The target is the mRNA interferase MazF3 from Actinomycetes.

Target sequence: MRPIHAAHLDKTRLVLILTREIVRPHLNRVTVAPISSTIRGLSTEVPVGTANGLDHDSVISCDNIVTMPVAALGRHLGYLLPAQEEDLSAAIRAAFDLD

Starting nanobody, numbered sequentially along the chain: QVKLEESGGGLVQAGGSLRLSCAASGSTSRIRIVGWFRQAPGKEREFVADITWSNGSTYYADSVKGRFTIYRDNYKNTVYLQMNSLKPEDTAVYYCNAPLKYSDDDYWGQGTQVTVSS

Backbone model:
């Protein structure tokens, strides 16, 4: 399952790890999708909440995917569930116009 | 509207100890996590430690593990950072930070100076 972490960027944020788990130990940077409390209802958003280890309803924002230093990753908070993987794939395809 | 106020900084010799305080006021029920960051002159701000508001789970940067302890006082809305075995490289302005529930915003204190002399 894809982990959700705190990230210490310009402010303390929550992020979903997108970089494949098998390669992460070999990298000093990681690609993530930020998690936002602002729900806009876009096709590029994936709903997440308490089932994922969060304290309220939020969205993964695939329009704001970013690569960040691994050193800026903080505590583990939870996971994306297997049932949500199709939604993530669709949101990424929409964000990058991949059809 | 959360206000964070740091205190407890000062000058200390290498090997010494200090305890920092971060007092929270305002809408404190919305606090998710309280964290400590530090910034030395000419360097970027770096994470030190954090503690979850709800259950007190702690997390530490590798550079401070075993030397620093973060804990909270349930009655005073205050988070403490006990800093032991201080080194000159711990010299920085220390800031507390709190991301909030139901918002993408976080709040920062104004900072407290820690200076470790050799």
């Amino acid at each position: 399952m894809r982990p959700i972490h705190a990230a210490h960027l310009d402010k303390t944020r929550l992020v979903l790890i997108l970089t494949r788990e098998i390669v992460r130990p070999h990298l000093n940077r990681v690609t993530v999708a930020p998690i936002s409390s602002t729900i806009r209802g876009l096709s590029t958003e994936v709903p997440v909440g308490t089932a994922n280890g969060l304290d309220h309803d939020s969205v993964i924002s695939c329009d704001n995917i970013v690569t960040m230093p691994v050193a800026a990753l903080g505590r583990h908070l939870g996971y994306l569930l297997p049932a949500q993987e199709e939604d993530l794939s669709a949101a990424i395809r929409a964000a990058f116009d991949l059809d | 509207q959360v206000k964070l106020e740091e205190s407890g900084g000062g000058l200390v010799q290498a090997g010494g100890s200090l305890r920092l305080s971060c007092a929270a006021s305002g809408s404190t029920s919305r606090i998710r996590i309280v964290g400590w960051f530090r910034q030395a002159p000419g360097k970027e701000r770096e994470f030190v430690a954090d503690i979850t508001w709800s259950n007190g789970s702690t997390y530490y940067a590798d550079s401070v593990k075993g030397r620093f302890t973060i804990y909270r006082d349930n009655y005073k809305n205050t988070v403490y950072l006990q800093m032991n075995s201080l080194k000159p490289e711990d010299t920085a302005v220390y800031y507390c930070n709190a991301p909030l529930k139901y918002s993408d915003d976080d709040y920062w204190g104004q900072g407290t100076q820690v200076t470790v002399s050799s």

All structures and mutation effects here come from computational prediction, and none has been measured.

## Step 1: Positions 51, 57 and 104

The binder takes Ile51Leu and Ser57Gly in CDR2 and Asp104Ser in CDR3. Ile51 grazes target Arg75, Ser57 hydrogen-bonds to it, and Asp104 hydrogen-bonds to target Lys11, Ser36, Ser37 and Thr38. Would you keep this variant or drop it?

Result: Drop it; predicted binding suffers greatly, and no reliable complex emerges. Serine may be too short for Asp104's network, though the three mutations cannot be separated.

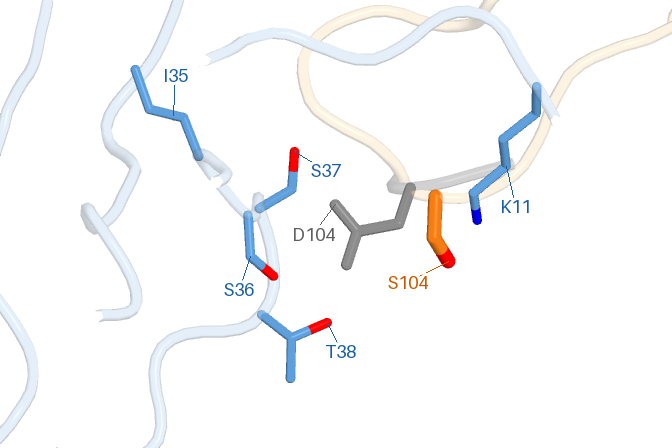
Asp104Ser overlaid on the earlier pose near target Lys11, Ser36, Ser37 and Thr38, with the old side chain gray, the new one orange and target residues blue. Each close-up shows one of several predicted models, with close polar atoms joined by dashes; the discussion ignores those that don't recur across predictions.

## Step 2: Positions 50 and 58

Binder Asp50 forms a salt bridge with target Arg75, which binder Thr58 only brushes. Would Asp50Ser with Thr58Ser likely compromise the binder's hold?

Result: Yes, severely, by prediction. The variant cannot be placed with confidence. Losing the charge that pairs with Arg75 is the likelier cause.

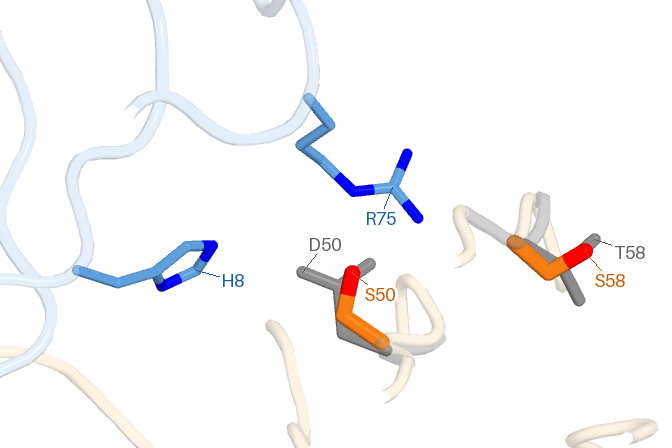
Asp50Ser and Thr58Ser overlaid on the earlier pose, beside target His8 and Arg75.

## Step 3: Positions 52, 102 and 105

Binder Tyr102 rests against target His56 and makes a backbone hydrogen bond to it. Binder Thr52 and Asp105 skim target Arg75 and Lys11, respectively. With Thr52Ser, Tyr102Lys and Asp105Tyr, would the complex be more or less stable?

Result: Far less stable in the prediction, with no dependable arrangement. An aromatic ring and a negative charge leave their positions together, and either loss could matter.

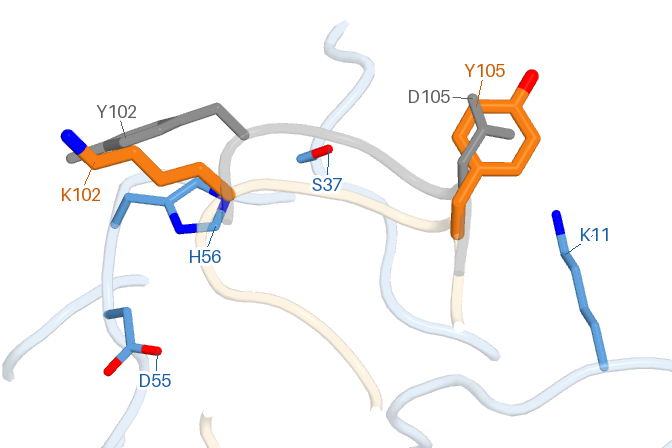
Tyr102Lys and Asp105Tyr with target Lys11, Ser37, Asp55 and His56.

## Step 4: Position 105

Now Asp105Tyr comes alone, replacing a CDR3 residue at the fringe of target Lys11. How would you rate it: helps, hurts or neutral?

Result: It hurts predicted binding badly, again leaving no trustworthy complex, so it could by itself account for step 3. So faint a contact does not explain this; the aspartate may support the loop's shape or attract Lys11 from a distance.

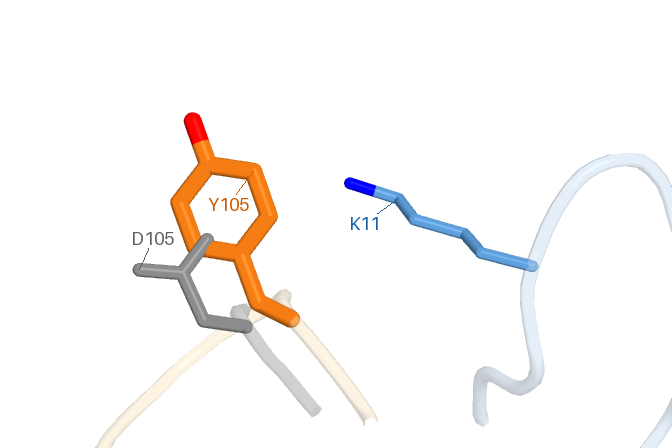
Asp105Tyr beside target Lys11.

## Step 5: Position 99

In CDR3, Pro99Met replaces a proline lying against target Thr12. Keep it or drop it?

Result: Keep it; predicted binding improves, and this becomes the current lead. Met99 touches both Thr12 and Leu14 of the target, so a longer, flexible hydrophobic side chain probably fills this spot better. The binder also repositions, bringing its framework against target Ala71 and losing Tyr102's hydrogen bond to target His56.

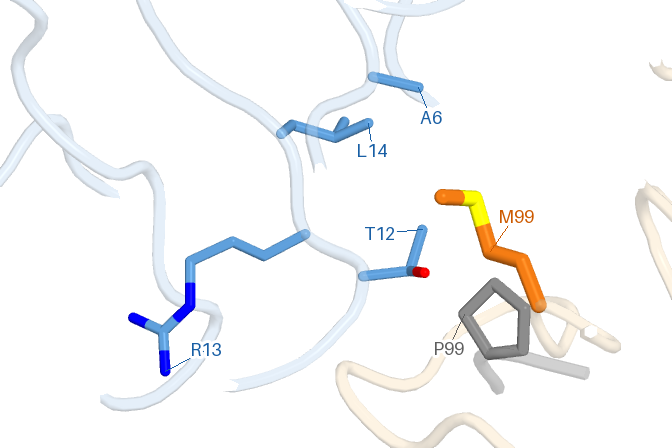
Pro99Met with target Ala6, Thr12, Arg13 and Leu14.

## Step 6: Position 106

In the current lead, binder Asp106 hydrogen-bonds to the backbone and side chain of target Thr12. Would Asp106Asn likely weaken the hold?

Result: Yes, the modelled hold loosens. Asn106 touches target Lys11 and Thr12 but keeps only the backbone bond, and framework contacts with target His8, Ala71 and Leu73 disappear. Asparagine has nearly aspartate's shape, which suggests that charge matters beside Lys11.

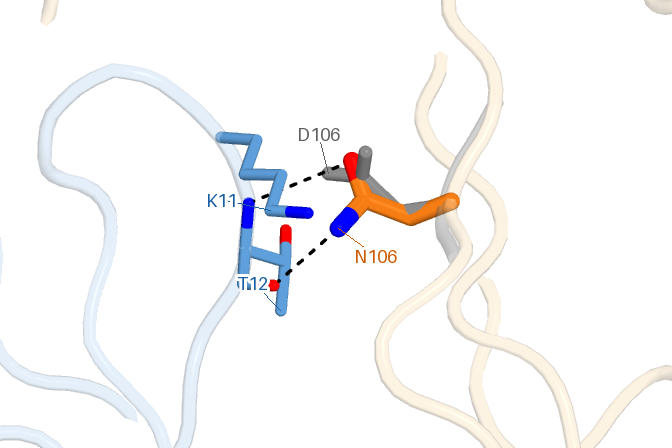
Asp106Asn with target Lys11 and Thr12.

## Step 7: Positions 57, 59 and 103

Binder Ser57 hydrogen-bonds to target Arg75, Tyr59 lies over target Gly74 and Arg75, and Ser103 now just grazes target His56. Would Ser57Asp, Tyr59Trp and Ser103Thr make the complex more or less stable?

Result: More stable, as computed, and all three enter the current lead. Asp57 keeps the backbone bond and adds a salt bridge to Arg75, Trp59 extends to target His8, and Thr103 stays peripheral. The binder resettles, with framework Phe37, Arg45 and Phe47 meeting target Lys11, Asp10 and His8, respectively. The added charge and larger ring are both plausible contributors.

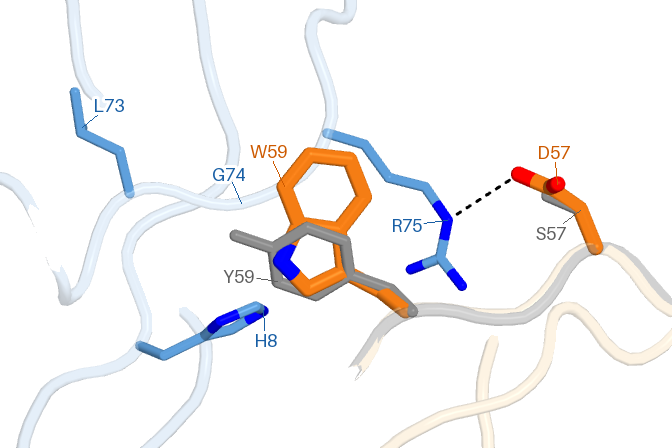
Tyr59Trp and Ser57Asp with target His8, Leu73, Gly74 and Arg75, the old binder overlaid on the new pose.

## Step 8: Positions 55 and 58

In CDR2, Asn55 has no lasting contact with the target, and Thr58 only brushes target Arg75. Do Asn55Asp and Thr58Glu together help, hurt or change nothing?

Result: They help predicted binding, and both join the current lead. Neither gains a contact, although binder Asp104 picks up a hydrogen bond to target His56 and Met99 leaves target Leu14. The contacts give no clear explanation; extra negative charge near Arg75 is one possibility.

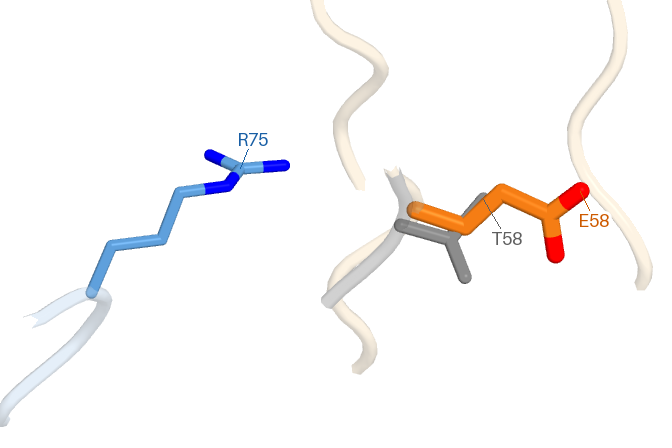
Thr58Glu beside target Arg75.

## Step 9: Positions 51, 103 and 106

Binder Asp106 now forms a salt bridge with target Lys11, while Ile51 and Thr103 skim target Arg75 and His56. Would you keep or drop a variant with Ile51Leu, Thr103Ser and Asp106Pro?

Result: Drop it; binding is expected to suffer. Leu51 and Ser103 remain marginal, and Pro106 touches Lys11 but cannot pair with its charge. Binder Asp105 takes over the salt bridge, apparently without making up the loss.

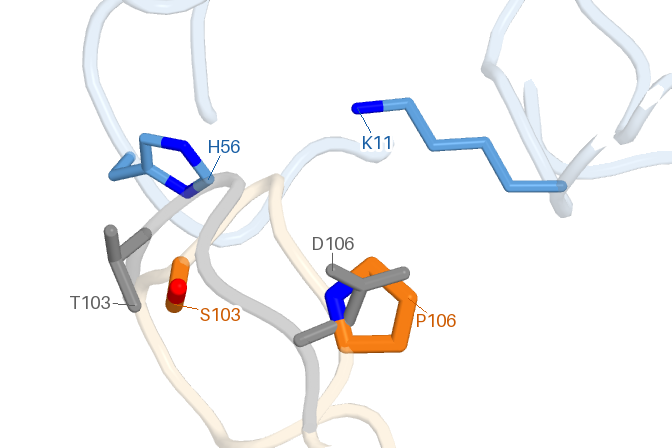
Asp106Pro and Thr103Ser with target Lys11 and His56.

## Step 10: Position 102

Binder Tyr102 now leans on target Asp55 and makes a backbone hydrogen bond to it. Would Tyr102Phe likely compromise the hold?

Result: Unlikely; the predicted hold stays about the same, and the current lead keeps tyrosine. Phe102 preserves both contacts, so the hydroxyl seems dispensable.

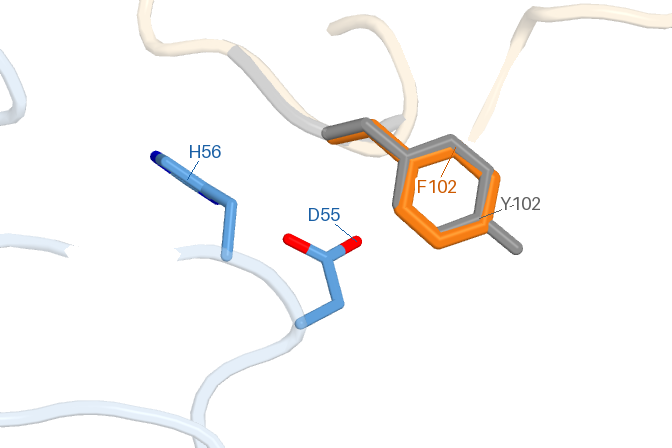
Tyr102Phe with target Asp55 and His56.

## Step 11: Positions 51 and 102

Ile51Phe enlarges a binder residue at the edge of target Arg75, and Tyr102Leu replaces the ring against target Asp55. Is the complex more or less stable?

Result: Less stable in the model. Phe51 stays peripheral and Leu102 keeps the Asp55 contacts, but binder Asp104 trades its bond to target His56 for one to target Lys11. A flat ring may suit position 102 better, or phenylalanine may crowd CDR2.

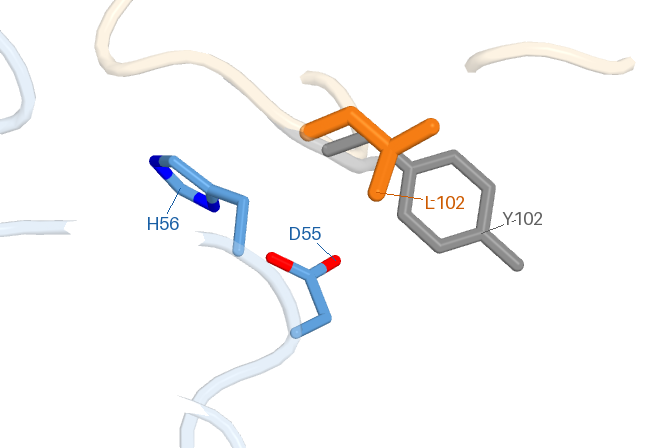
Tyr102Leu with target Asp55 and His56.

## Step 12: Positions 58 and 59

Glu58Thr and Trp59Tyr restore two starting residues. Binder Glu58 grazes target Arg75, while Trp59 spans target His8, Gly74 and Arg75. Helpful, harmful or neutral?

Result: Harmful to predicted binding. Tyr59 falls short of His8, and the binder slides toward target Pro69 and Ala71, losing the framework contacts gained in step 7. Tryptophan may stabilize the current lead's orientation, though the charge lost at 58 could also count.

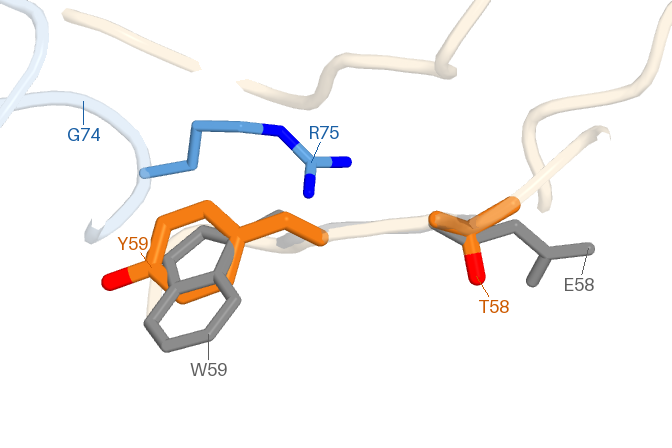
Trp59Tyr and Glu58Thr with target Gly74 and Arg75, the old binder overlaid on the new pose.

## Step 13: Positions 50, 58 and 106

Binder Asp50 and Asp106 form salt bridges with target Arg75 and Lys11, and Glu58 lies at Arg75's edge. Keep or drop Asp50Val, Glu58Gly and Asp106Ser?

Result: Drop them; predicted binding falls sharply. Val50 touches target His8, while Gly58 and Ser106 make no lasting contact. The binder's Asp55 now pairs with Arg75, but that probably cannot offset removing three negative charges from around two positive residues.

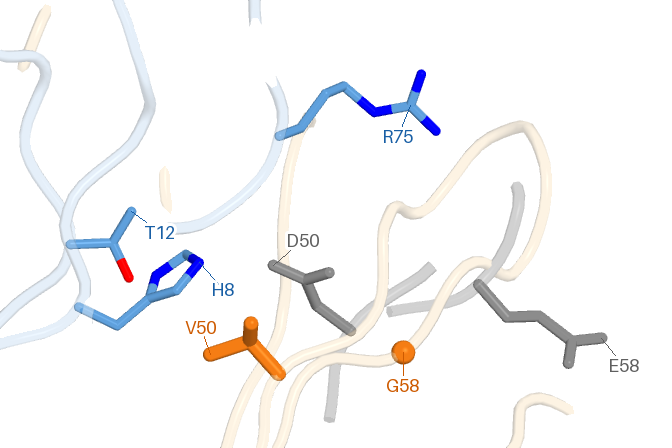
Asp50Val and Glu58Gly with target His8, Thr12 and Arg75.

## Step 14: Positions 51, 58 and 102

Binder Ile51 and Glu58 skim target Arg75, and Tyr102 sits against target Asp55. Would Ile51Asp, Glu58Gln and Tyr102Lys likely loosen the hold?

Result: Yes, the computed hold weakens. Asp51 and Gln58 remain marginal. Lys102 touches target His56 instead of pairing with the target's Asp55, and binder Asp104 loses hydrogen bonds to target Ser37 and His56. CDR3 may be disturbed, but a charge at the probably inward-facing position 51 is also suspect.

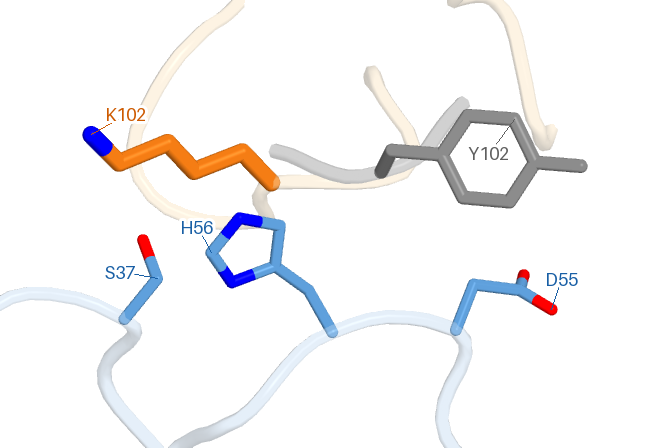
Tyr102Lys with target Ser37, Asp55 and His56.

## Step 15: Positions 52 and 103

Binder Thr52 and Thr103 lightly touch target Arg75 and His56, respectively. Would Thr52Arg with Thr103Ser leave the complex more or less stable?

Result: Less stable, by prediction. Arg52 presses against Arg75, and the like charges probably repel. Ser103 grazes target Ser37, while binder Tyr102 loses its contacts with target Asp55, so the cost may be shared.

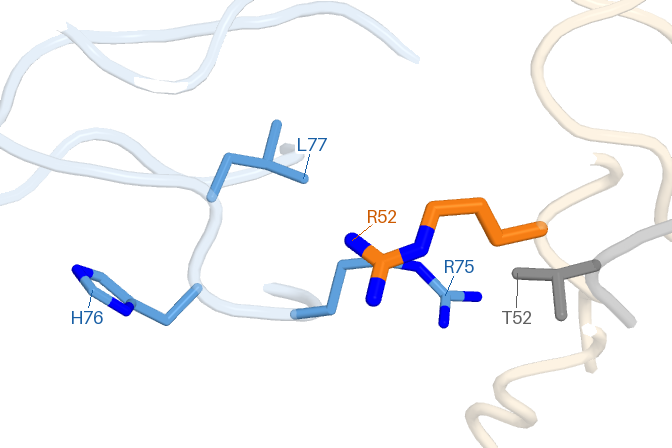
Thr52Arg with target Arg75, His76 and Leu77.

## Step 16: Positions 32 and 104

In CDR1, Arg32 now only brushes target Asp55. Binder Asp104 nestles against target Ser36 and Ser37, hydrogen-bonding to Ser37 and His56. Rate Arg32Glu with Asp104Leu: helps, hurts or neutral?

Result: The pair hurts predicted binding heavily, and no credible complex emerges. Leucine's side chain cannot hydrogen-bond in this polar site, and Glu32 may repel the target's Asp55; either could be responsible.

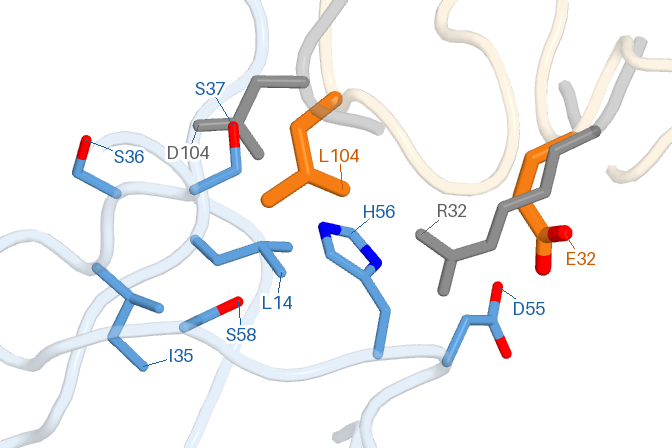
Asp104Leu and Arg32Glu with target Leu14, Ser36, Ser37, Asp55 and His56.

## What the predictions favor

The best design is the lead from step 8, carrying Asn55Asp, Ser57Asp, Thr58Glu, Tyr59Trp, Pro99Met and Ser103Thr. Its interface is confidently modelled, and its predicted binding is far better than the starting nanobody's.

Final sequence: QVKLEESGGGLVQAGGSLRLSCAASGSTSRIRIVGWFRQAPGKEREFVADITWSDGDEWYADSVKGRFTIYRDNYKNTVYLQMNSLKPEDTAVYYCNAMLKYTDDDYWGQGTQVTVSS

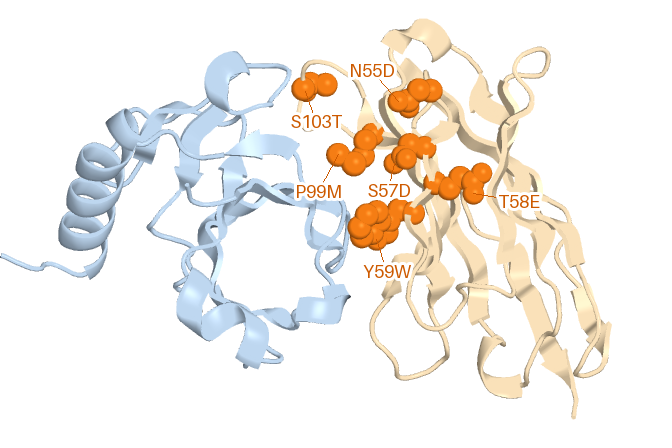
The whole final complex, with the target pale blue, the binder pale orange and side chains that differ from the start as orange spheres.

The predictions favor a binder that meets the target's positive charges with acids: Asp50 and Asp57 at target Arg75, and Asp106 at target Lys11. Binder Asp104 anchors the polar patch of target Ser36, Ser37 and His56. Around these, they favor tryptophan at binder position 59 reaching target His8, methionine at 99 against target Thr12, and tyrosine or phenylalanine at 102 against the target's Asp55. Framework Phe37, Arg45, Phe47 and Trp108 complete the interface along target His8, Asp10 and Lys11.

Much of this evidence comes from combined mutations, but it argues against removing the acids at binder positions 50, 104 and 106, placing positive charge beside target Arg75, or giving up the ring at binder position 102. Light contact is no guarantee that a position is free to change: binder Asp105 hardly meets the target, yet tyrosine there is predicted to be very costly.